# Mutating a minibinder against a phage virion morphogenesis protein

Our target is the phage virion morphogenesis protein from Cyclobacterium marinum.

Target sequence: MADLNTEIKAYRRFLDDLPSIVADTIIDWVLDNFESQSYEGVPWPDRKEPDSSRALLIGERGGTGRRSIRVTSRSKKQVTIGTDLDYMIAHNEGARISMDITPKMRRFFWAMHFQYEVNQDGTLKVPEDKVKWKWMALKKGRITFNMPQRQFLGPSKELDMKISEAIEQRLKPIFT

Starting binder, 63 residues: MKTGKYKTFEEFMKANKDGDILEAEIGDVLYQRVNMPHLSITYKKDKKTGFLKSIHVDFKLKQ

Co-folded model of the target and the binder:
């Protein structure tokens, strides 16, 4: 059993660590949702074939989107977690999106179009089901598409439990 | 679960120090607050879209 001075020092260290404990728990929970591709046990929409909403995920190839989930404000008394990337917010909630086609989006559409098959004579052809990507790449002006909800952040009983467990794990040994 | 309308976030926090889950409308923002023994978690949402803007955690433990 620890003496009083040891307990006081451990508690003060816990208070100093508390913002980091909670922030790390939330961020790890978010990353777990991305890894499992689910939220509260509900799988995200299946993605057997890329759709036009995938064009908004170009940065996600390097993990840029999930890495944008960060501590946006911190003090001894509070921590705030969020993202400043609008497309991440749209993924989290689902949305109907209308936006200008960017050069990166056009490159993605052309890449999807040029998924070749090999003819019997050895020449390459674009499959019929990939021709739509050519029309998307050539489209002028704005594009409109539905972004299905892929929730990674929000109210969650699972998160409540993880935060509580993280705190209990650190706090319980101090007060035996 | 309790809900209501408030003028400011501070007014909401004063009125709802306790309780498991609280919801509030403050101007153009929806708040959903979960009170826990050591902290409160507040989810800030755009009222019009319902889009979650941030998770805010404030600690109840004294320094």
């Amino acid at each position: 059993m620890a003496d009083l001075n040891t307990e006081i020092k451990a508690y003060r260290r816990f208070l100093d660590d508390l913002p980091s404990i909670v922030a790390d728990t939330i961020i790890d929970w978010v990353l777990d949702n991305f890894e499992s591709q689910s939220y509260e046990g509900v799988p995200w929409p299946d993605r057997k074939e890329p759709d036009s909403s995938r064009a908004l995920l170009i940065g996600e190839r390097g993990g840029t989107g999930r890495r944008s989930i960060r501590v946006t404000s911190r003090s001894k008394k509070q921590v705030t977690i969020g993202t400043d990337l609008d497309y991440m917010i749209a993924h989290n909630e689902g949305a109907r999106i209308s936006m200008d086609i960017t050069p990166k989006m056009r490159r993605f559409f052309w890449a999807m179009h040029f998924q070749y098959e090999v003819n019997q004579d050895g020449t390459l052809k674009v499959p019929e089901d990939k021709v739509k990507w050519k029309w998307m790449a050539l489209k002028k002006g704005r594009i409109t598409f539905n972004m299905p909800q892929r929730q990674f952040l929000g109210p969650s009983k699972e998160l409540d439990m993880k935060i509580s467990e993280a705190i209990e794990q650190r706090l319980k040994p101090i007060f035996t | 679960m309790k809900t209501g309308k408030y003028k400011t976030f501070e007014e909401f926090m004063k009125a709802n120090k306790d309780g498991d889950i609280l919801e509030a409308e403050i101007g153009d923002v929806l708040y959903q607050r979960v009170n826990m023994p050591h902290l409160s978690i507040t989810y800030k949402k755009d009222k019009k879209t319902g889009f979650l803007k941030s998770i805010h955690v404030d600690f109840k433990l004294k320094q």

Every structure and binding change we discuss is a computer prediction, with nothing measured.

## Asparagine 35 to serine

Mutating the binder's asparagine 35 to serine makes predicted binding stronger. Neither side chain in this loop holds a steady contact with the target. Elsewhere, binder Met36 picks up target Ile163 while binder Leu61 loses target Phe14, so any benefit is probably indirect. This variant becomes the current lead.

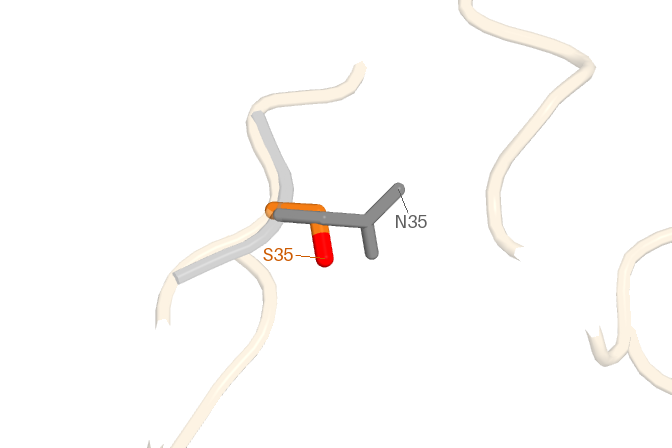
Asparagine 35 to serine, old side chain gray and new orange; target residues are blue in these close-ups, though none is near enough here. Here and below, any dashes link polar atoms that lie close in one sampled model; a bond that most other predictions lack is treated as absent in the text.

## Aspartate 58 to alanine, leucine 61 to methionine

Under aspartate 58 to alanine and leucine 61 to methionine, the modeled interface becomes weaker. Position 58, on the binder's fifth strand, only grazes the target either way. In the following loop, Leu61 rests on target Leu15, and the more flexible methionine finds no steady partner. That may be the cost, and we keep neither mutation.

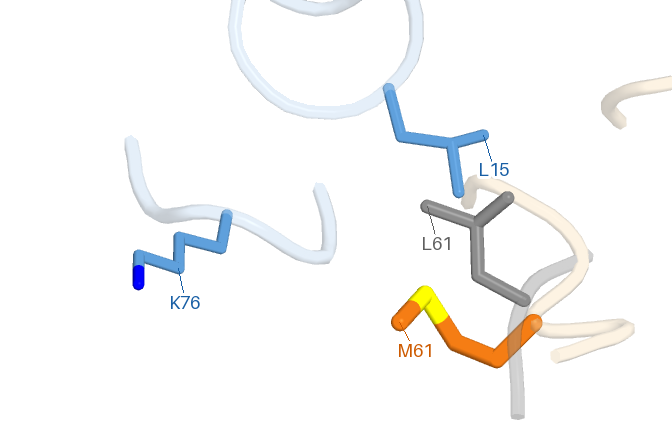
Leucine 61 to methionine, with target Leu15 and Lys76.

## Methionine 36 to glutamine, leucine 52 to serine

Here we model methionine 36 to glutamine with leucine 52 to serine, and they appear to impair binding severely. In the lead's loops, Met36 lies against target Asp160, Ile163 and Ser164, while Leu52 touches target Leu153 and makes a backbone hydrogen bond to Glu93. With both turned polar, the binder cannot be placed reliably, perhaps for lack of hydrophobic contact.

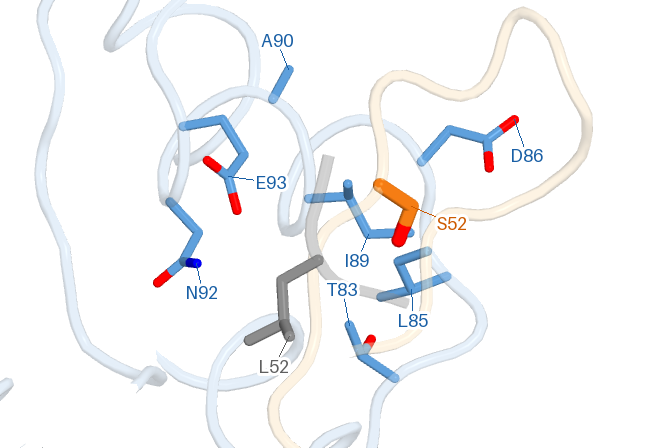
Leucine 52 to serine, overlaid on the earlier pose, near target Thr83, Ile89 and Glu93.

## Leucine 39 to lysine, serine 54 to glycine, phenylalanine 59 to leucine

Grafting leucine 39 to lysine, serine 54 to glycine and phenylalanine 59 to leucine onto the current lead greatly loosens its predicted grip. No trustworthy pose emerges. All three sit on strands, and there are three suspects: a charge near target Ile163 and Ile167, a glycine that may destabilize its strand, and removal of the ring nestled against target Leu18, Pro19 and Val22.

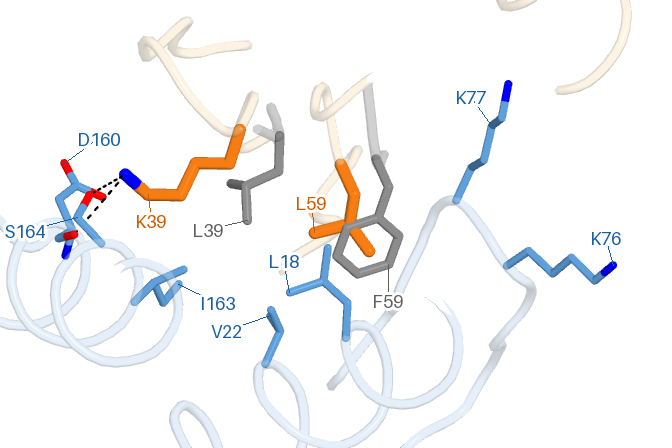
Phenylalanine 59 to leucine and leucine 39 to lysine, with target Leu18, Val22 and Ile163.

## Valine 34 to alanine, aspartate 58 to glutamine

For valine 34 to alanine with aspartate 58 to glutamine, the computed call is about the same. The binder's loop residue 34 gives up a faint touch on target Asp160, and Gln58 gains a hydrogen bond to the backbone of target Lys77. These changes may be minor, or may cancel. The lead stays.

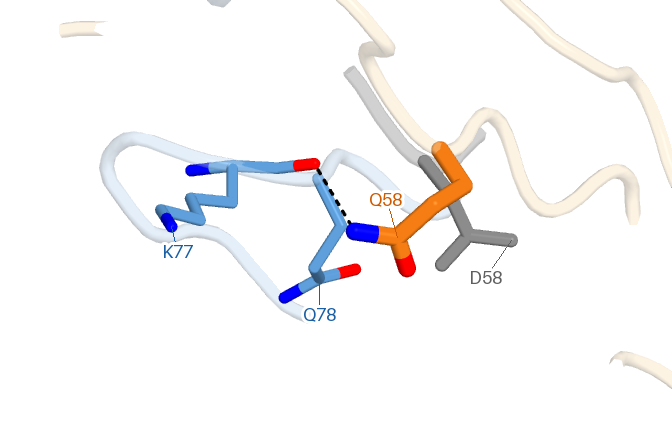
Aspartate 58 to glutamine, with target Lys77 and Gln78.

## Phenylalanine 59 to serine, glutamine 63 to alanine

Phenylalanine 59 to serine with glutamine 63 to alanine makes predicted binding weaker, and leaves the pose uncertain. The binder's terminal Gln63 has no stable contact to lose. Suspicion therefore falls on position 59, where a small polar serine could hardly cover target Leu18, Pro19 and Val22.

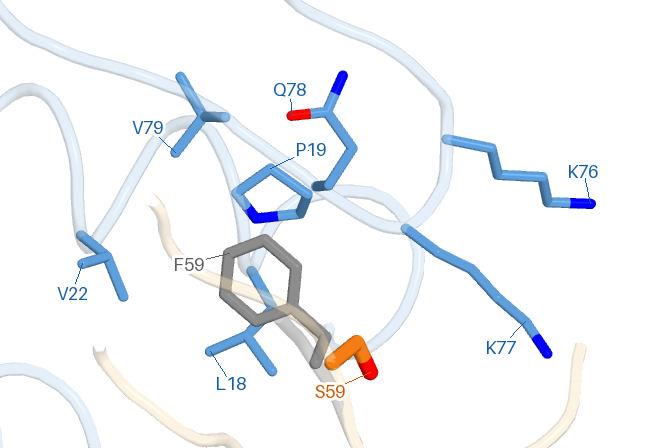
Phenylalanine 59 to serine, with target Leu18, Pro19, Val22 and Val79.

## Glutamate 10 to histidine, leucine 39 to proline, leucine 61 to tyrosine

Under glutamate 10 to histidine, leucine 39 to proline and leucine 61 to tyrosine, the modeled interface becomes much stronger. The pose shifts, and the binder's first helix engages. Where Glu10 had no steady partner, His10 meets target Asp160, Met161 and Ser164; shedding a negative charge near that aspartate plausibly helps. Neighboring Phe9 settles onto target Ser164, Ile167 and Glu168.

Pro39 presses against target Ile163 and Ile167, which leucine only brushed. Tyr61 keeps target Leu15 and adds packing and a backbone hydrogen bond with Lys77. Binder Met36 and Leu52 give up some contacts. We cannot divide the credit, and all three mutations enter the current lead.

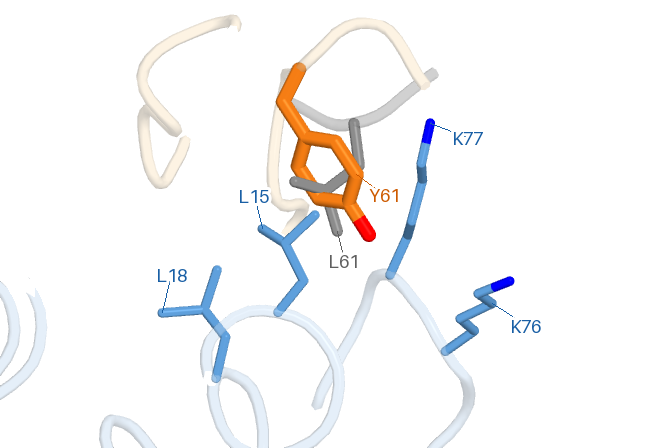
Leucine 61 to tyrosine, with target Leu15, Leu18, Lys76 and Lys77.

## Threonine 49 to serine, serine 54 to alanine

Next we model threonine 49 to serine and serine 54 to alanine, which appear to enhance binding. Before and after, loop position 49 skims target Ile89, and strand position 54 skims target Thr80 through Gly82 and Leu153. Binder Val57 gains packing on target Val79, so the strand may sit better, but the contacts explain little. We carry both forward.

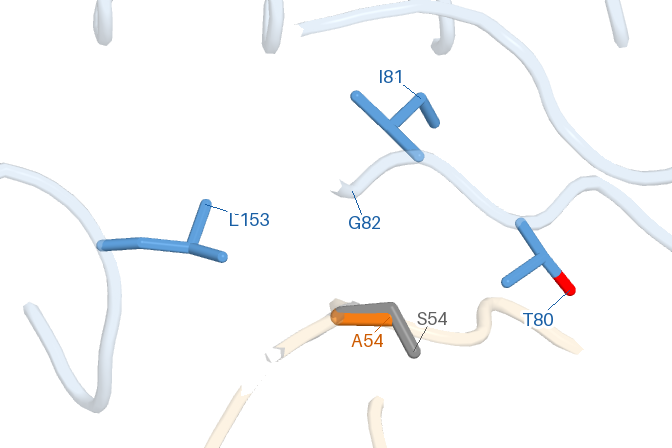
Serine 54 to alanine, with target Thr80, Ile81, Gly82 and Leu153.

## Phenylalanine 59 to tyrosine, tyrosine 61 to glutamine

Adding phenylalanine 59 to tyrosine and tyrosine 61 to glutamine sharply loosens the lead's predicted grip. Tyr59 keeps most of the old contacts but loses target Val79, and Gln61 retains target Leu15 but loses Lys77. A hydroxyl in a greasy site could be costly, as could the missing ring at 61.

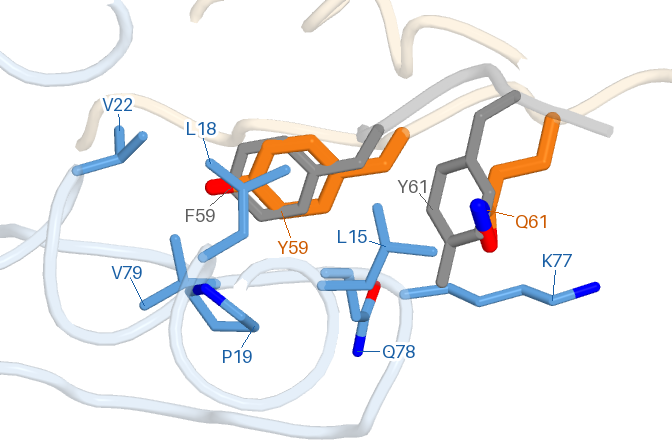
Phenylalanine 59 to tyrosine and tyrosine 61 to glutamine, with target Leu15, Leu18, Lys77 and Val79.

## Valine 34 to glutamate, alanine 54 to isoleucine, aspartate 58 to glutamine

For valine 34 to glutamate, alanine 54 to isoleucine and aspartate 58 to glutamine, the computed call is far worse, with no dependable pose. Notice that the lead's Val34 now lies against target Tyr11 and Phe175, an unwelcoming place for a charge. Isoleucine may also disturb the strand pairing. Gln58, tolerated in an earlier variant, seems less suspect.

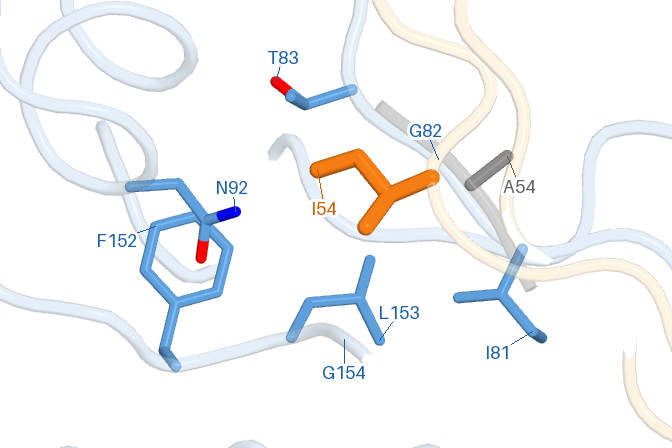
Alanine 54 to isoleucine, with target Ile81, Gly82, Thr83 and Leu153.

## Leucine 52 to glutamine, lysine 53 to leucine, phenylalanine 59 to methionine

Together, leucine 52 to glutamine, lysine 53 to leucine and phenylalanine 59 to methionine make predicted binding much weaker. Gln52 leaves target Leu153 and Gly154 for Asp86 and Ile89. Leu53, on the fifth strand, finds new packing but forfeits lysine's salt bridge to target Asp84, and Met59 loses target Val79. The new contacts apparently cannot repay the losses.

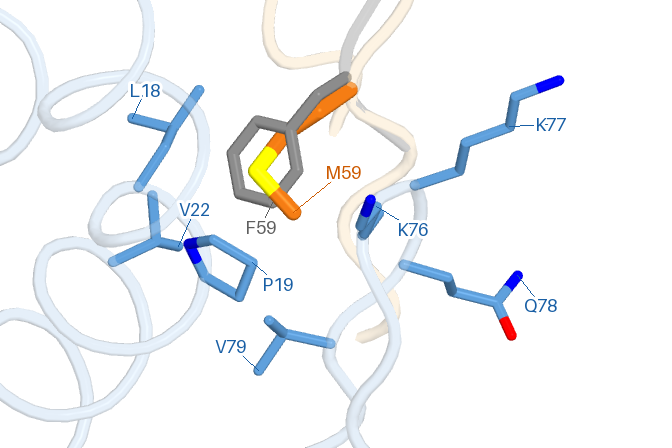
Phenylalanine 59 to methionine, with target Leu18, Pro19, Val22 and Val79.

## Serine 35 to arginine, leucine 52 to asparagine, alanine 54 to isoleucine

Under serine 35 to arginine, leucine 52 to asparagine and alanine 54 to isoleucine, the modeled interface becomes far weaker. Arg35 preserves the backbone hydrogen bond that serine now makes to target Tyr11. Asn52 abandons target Leu153 and Gly154, while Ile54 gains packing on target Gly82, Thr83, Ile89 and Leu153. Extra bulk at 54 may be displacing its neighbors, though no single cause is isolated.

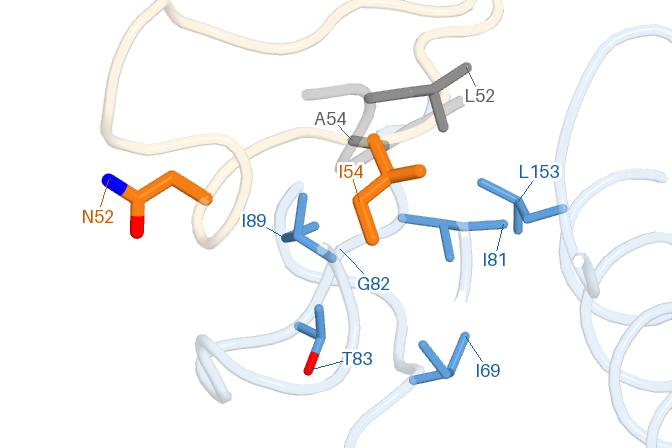
Leucine 52 to asparagine and alanine 54 to isoleucine, the old binder overlaid on the new pose, near target Gly82, Ile89 and Leu153.

## Histidine 10 to glutamate, histidine 56 to asparagine, tyrosine 61 to leucine

Now we model histidine 10 to glutamate, histidine 56 to asparagine and tyrosine 61 to leucine, and binding appears badly impaired. Glu10 loses target Asp160, possibly through repulsion, along with Met161 and histidine's hydrogen bond to Ser164. On the fifth strand, Asn56 still bonds to target Thr80 but no longer covers Gln78. Leu61 loses target Lys77. Each missing ring may contribute.

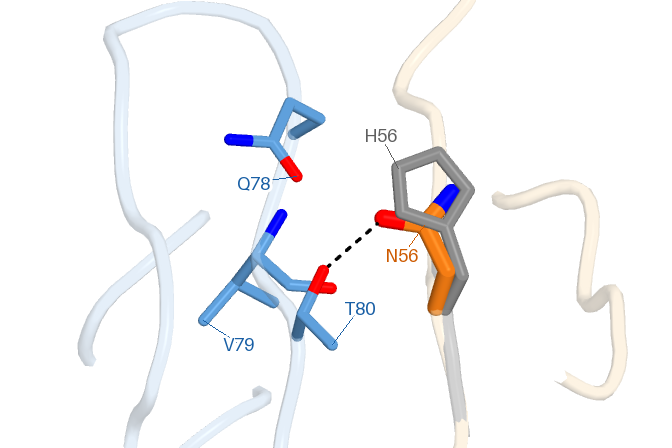
Histidine 56 to asparagine, with target Gln78, Val79 and Thr80.

## Phenylalanine 51 to tryptophan, leucine 52 to glycine, alanine 54 to lysine

Grafting on phenylalanine 51 to tryptophan, leucine 52 to glycine and alanine 54 to lysine greatly loosens the predicted grip. The pose moves. In its loop, Phe51 fits against target Ile89, Ala90, Glu93 and Ala95, whereas the larger tryptophan ends up at Gly154 and Pro155. Gly52 makes only glancing contacts, and Lys54 leans on target Thr80. This region seems sensitive to side-chain size.

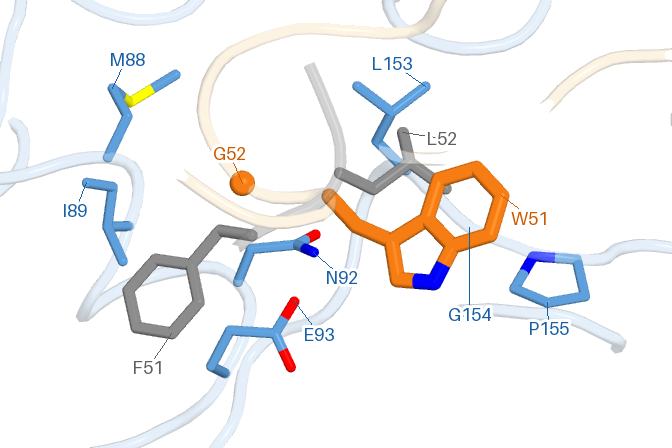
Phenylalanine 51 to tryptophan and leucine 52 to glycine, the old binder overlaid on the new pose, near target Ile89, Glu93 and Pro155.

## Phenylalanine 9 to histidine

For phenylalanine 9 to histidine, the computed call is far worse, and here we have a mutation on its own. From the binder's first helix, Phe9 spans target Ser164, Ile167, Glu168 and Leu171. Histidine keeps only Glu168. The smaller, more polar ring presumably suits the isoleucine and leucine poorly.

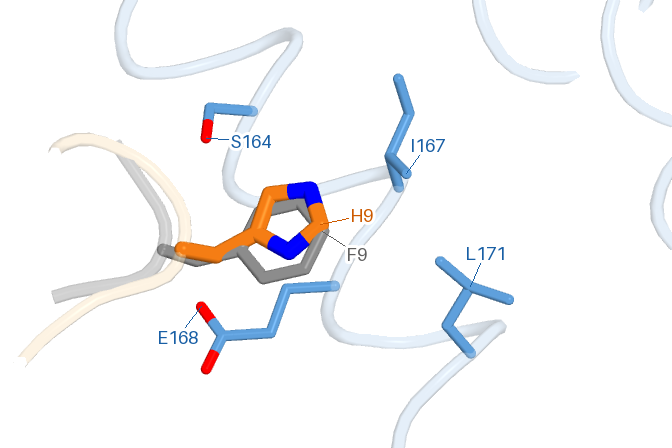
Phenylalanine 9 to histidine, with target Ser164, Ile167, Glu168 and Leu171.

## Phenylalanine 9 to tyrosine, glutamine 32 to glutamate

Phenylalanine 9 to tyrosine with glutamine 32 to glutamate makes predicted binding weaker. Tyr9 keeps the packing and adds a backbone hydrogen bond with target Glu168, yet binder Met36 loses target Leu171. On the third strand, Glu32 loses a light touch on target Glu7, perhaps repelled by it. Either added polarity at 9 or that charge could be responsible.

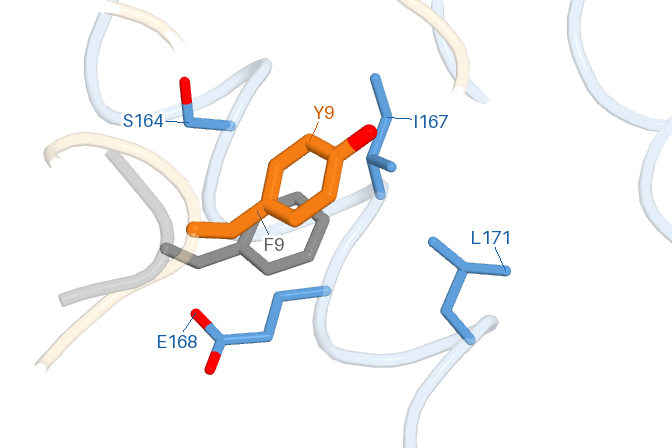
Phenylalanine 9 to tyrosine, with target Ser164, Ile167, Glu168 and Leu171.

## Methionine 36 to phenylalanine, lysine 53 to asparagine

Under methionine 36 to phenylalanine and lysine 53 to asparagine, the modeled interface becomes much weaker. Phe36 adds target Ile167 to the existing Leu171 contact. Asn53 gains a hydrogen bond to the backbone of target Thr83 but loses the salt bridge with Asp84. That charge pair may matter, although crowding at 36 is also possible.

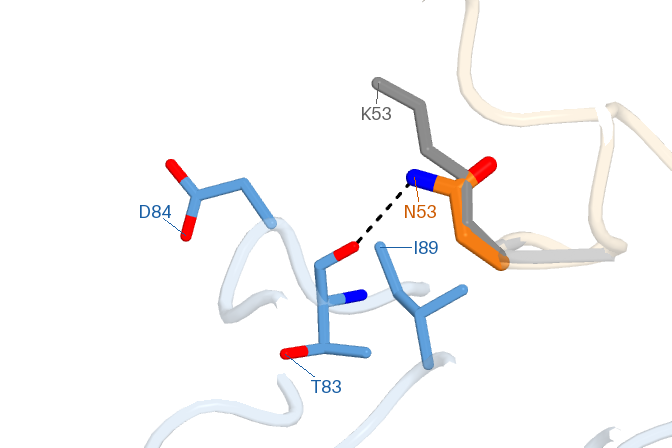
Lysine 53 to asparagine, with target Thr83, Asp84 and Ile89.

## Tyrosine 61 to proline

What we model here is tyrosine 61 to proline, and it appears to impair binding heavily. Tyrosine's contacts with target Leu15 and Lys77 vanish, and binder Pro39 slips off target Ile163. Proline lacks the ring's reach and constrains the backbone just beyond the pairing strand; both could hurt.

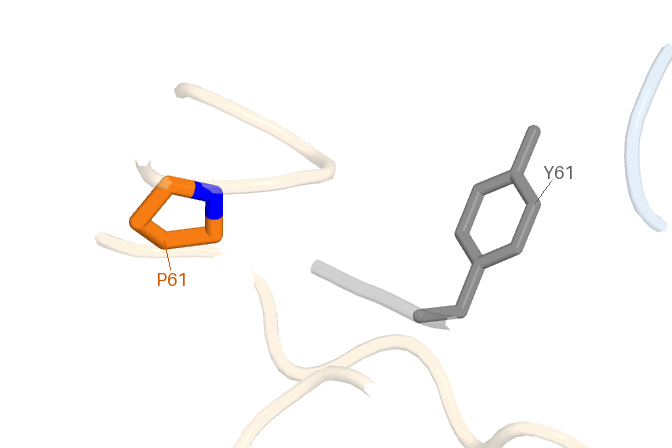
Tyrosine 61 to proline, the old binder overlaid on the new pose, with no target residue close enough to draw.

## Histidine 56 to glutamate

Putting histidine 56 to glutamate into the current lead markedly loosens its predicted grip. Glu56 still contacts target Gln78 and now hydrogen-bonds to it, but histidine's bond to Thr80 is gone. Farther off, binder Lys48 loses its salt bridge to target Asp86. A swapped hydrogen bond hardly explains so large a drop, though the new charge may play a part.

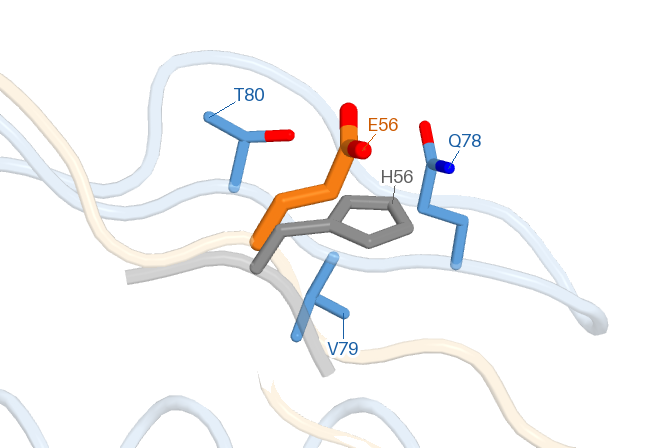
Histidine 56 to glutamate, with target Gln78, Val79 and Thr80.

## What this target wants

Our best design is the variant that added Ser49 and Ala54 to Ser35, His10, Pro39 and Tyr61. It is predicted to bind far better than the start, with a confidently modeled interface.

Final binder: MKTGKYKTFHEFMKANKDGDILEAEIGDVLYQRVSMPHPSITYKKDKKSGFLKAIHVDFKYKQ

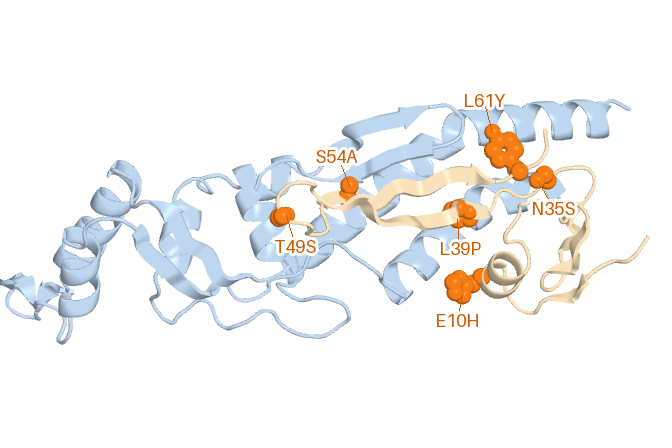
The final complex, target pale blue and binder pale orange, with side chains that differ from the start as orange spheres.

The predictions favor a binder strand that pairs with the target's backbone, using positions 53, 55, 57 and 59 opposite target Thr83, Ile81, Val79 and Lys77. Along it, they favor hydrophobic Ile55 and Val57, Phe59 against target Leu18, Pro19 and Val22, a positive Lys53 for target Asp84, and His56 for target Thr80. At either end, Phe51 and Leu52 cover target Ile89 and Leu153, and aromatic Tyr61 reaches target Leu15 and Lys77.

Against the target's last helix, they favor a nonpolar ring at binder position 9, histidine at 10, and compact hydrophobics such as Val34 and Pro39.

They disfavor polar replacements at 9 and 52, acids at 10, 34 and 56, bulk at 54, proline at 61, and every substitute tried for Phe59. The evidence is clearest at 9, 56 and 61, each of which we saw mutated alone; the rest is inferred from combinations.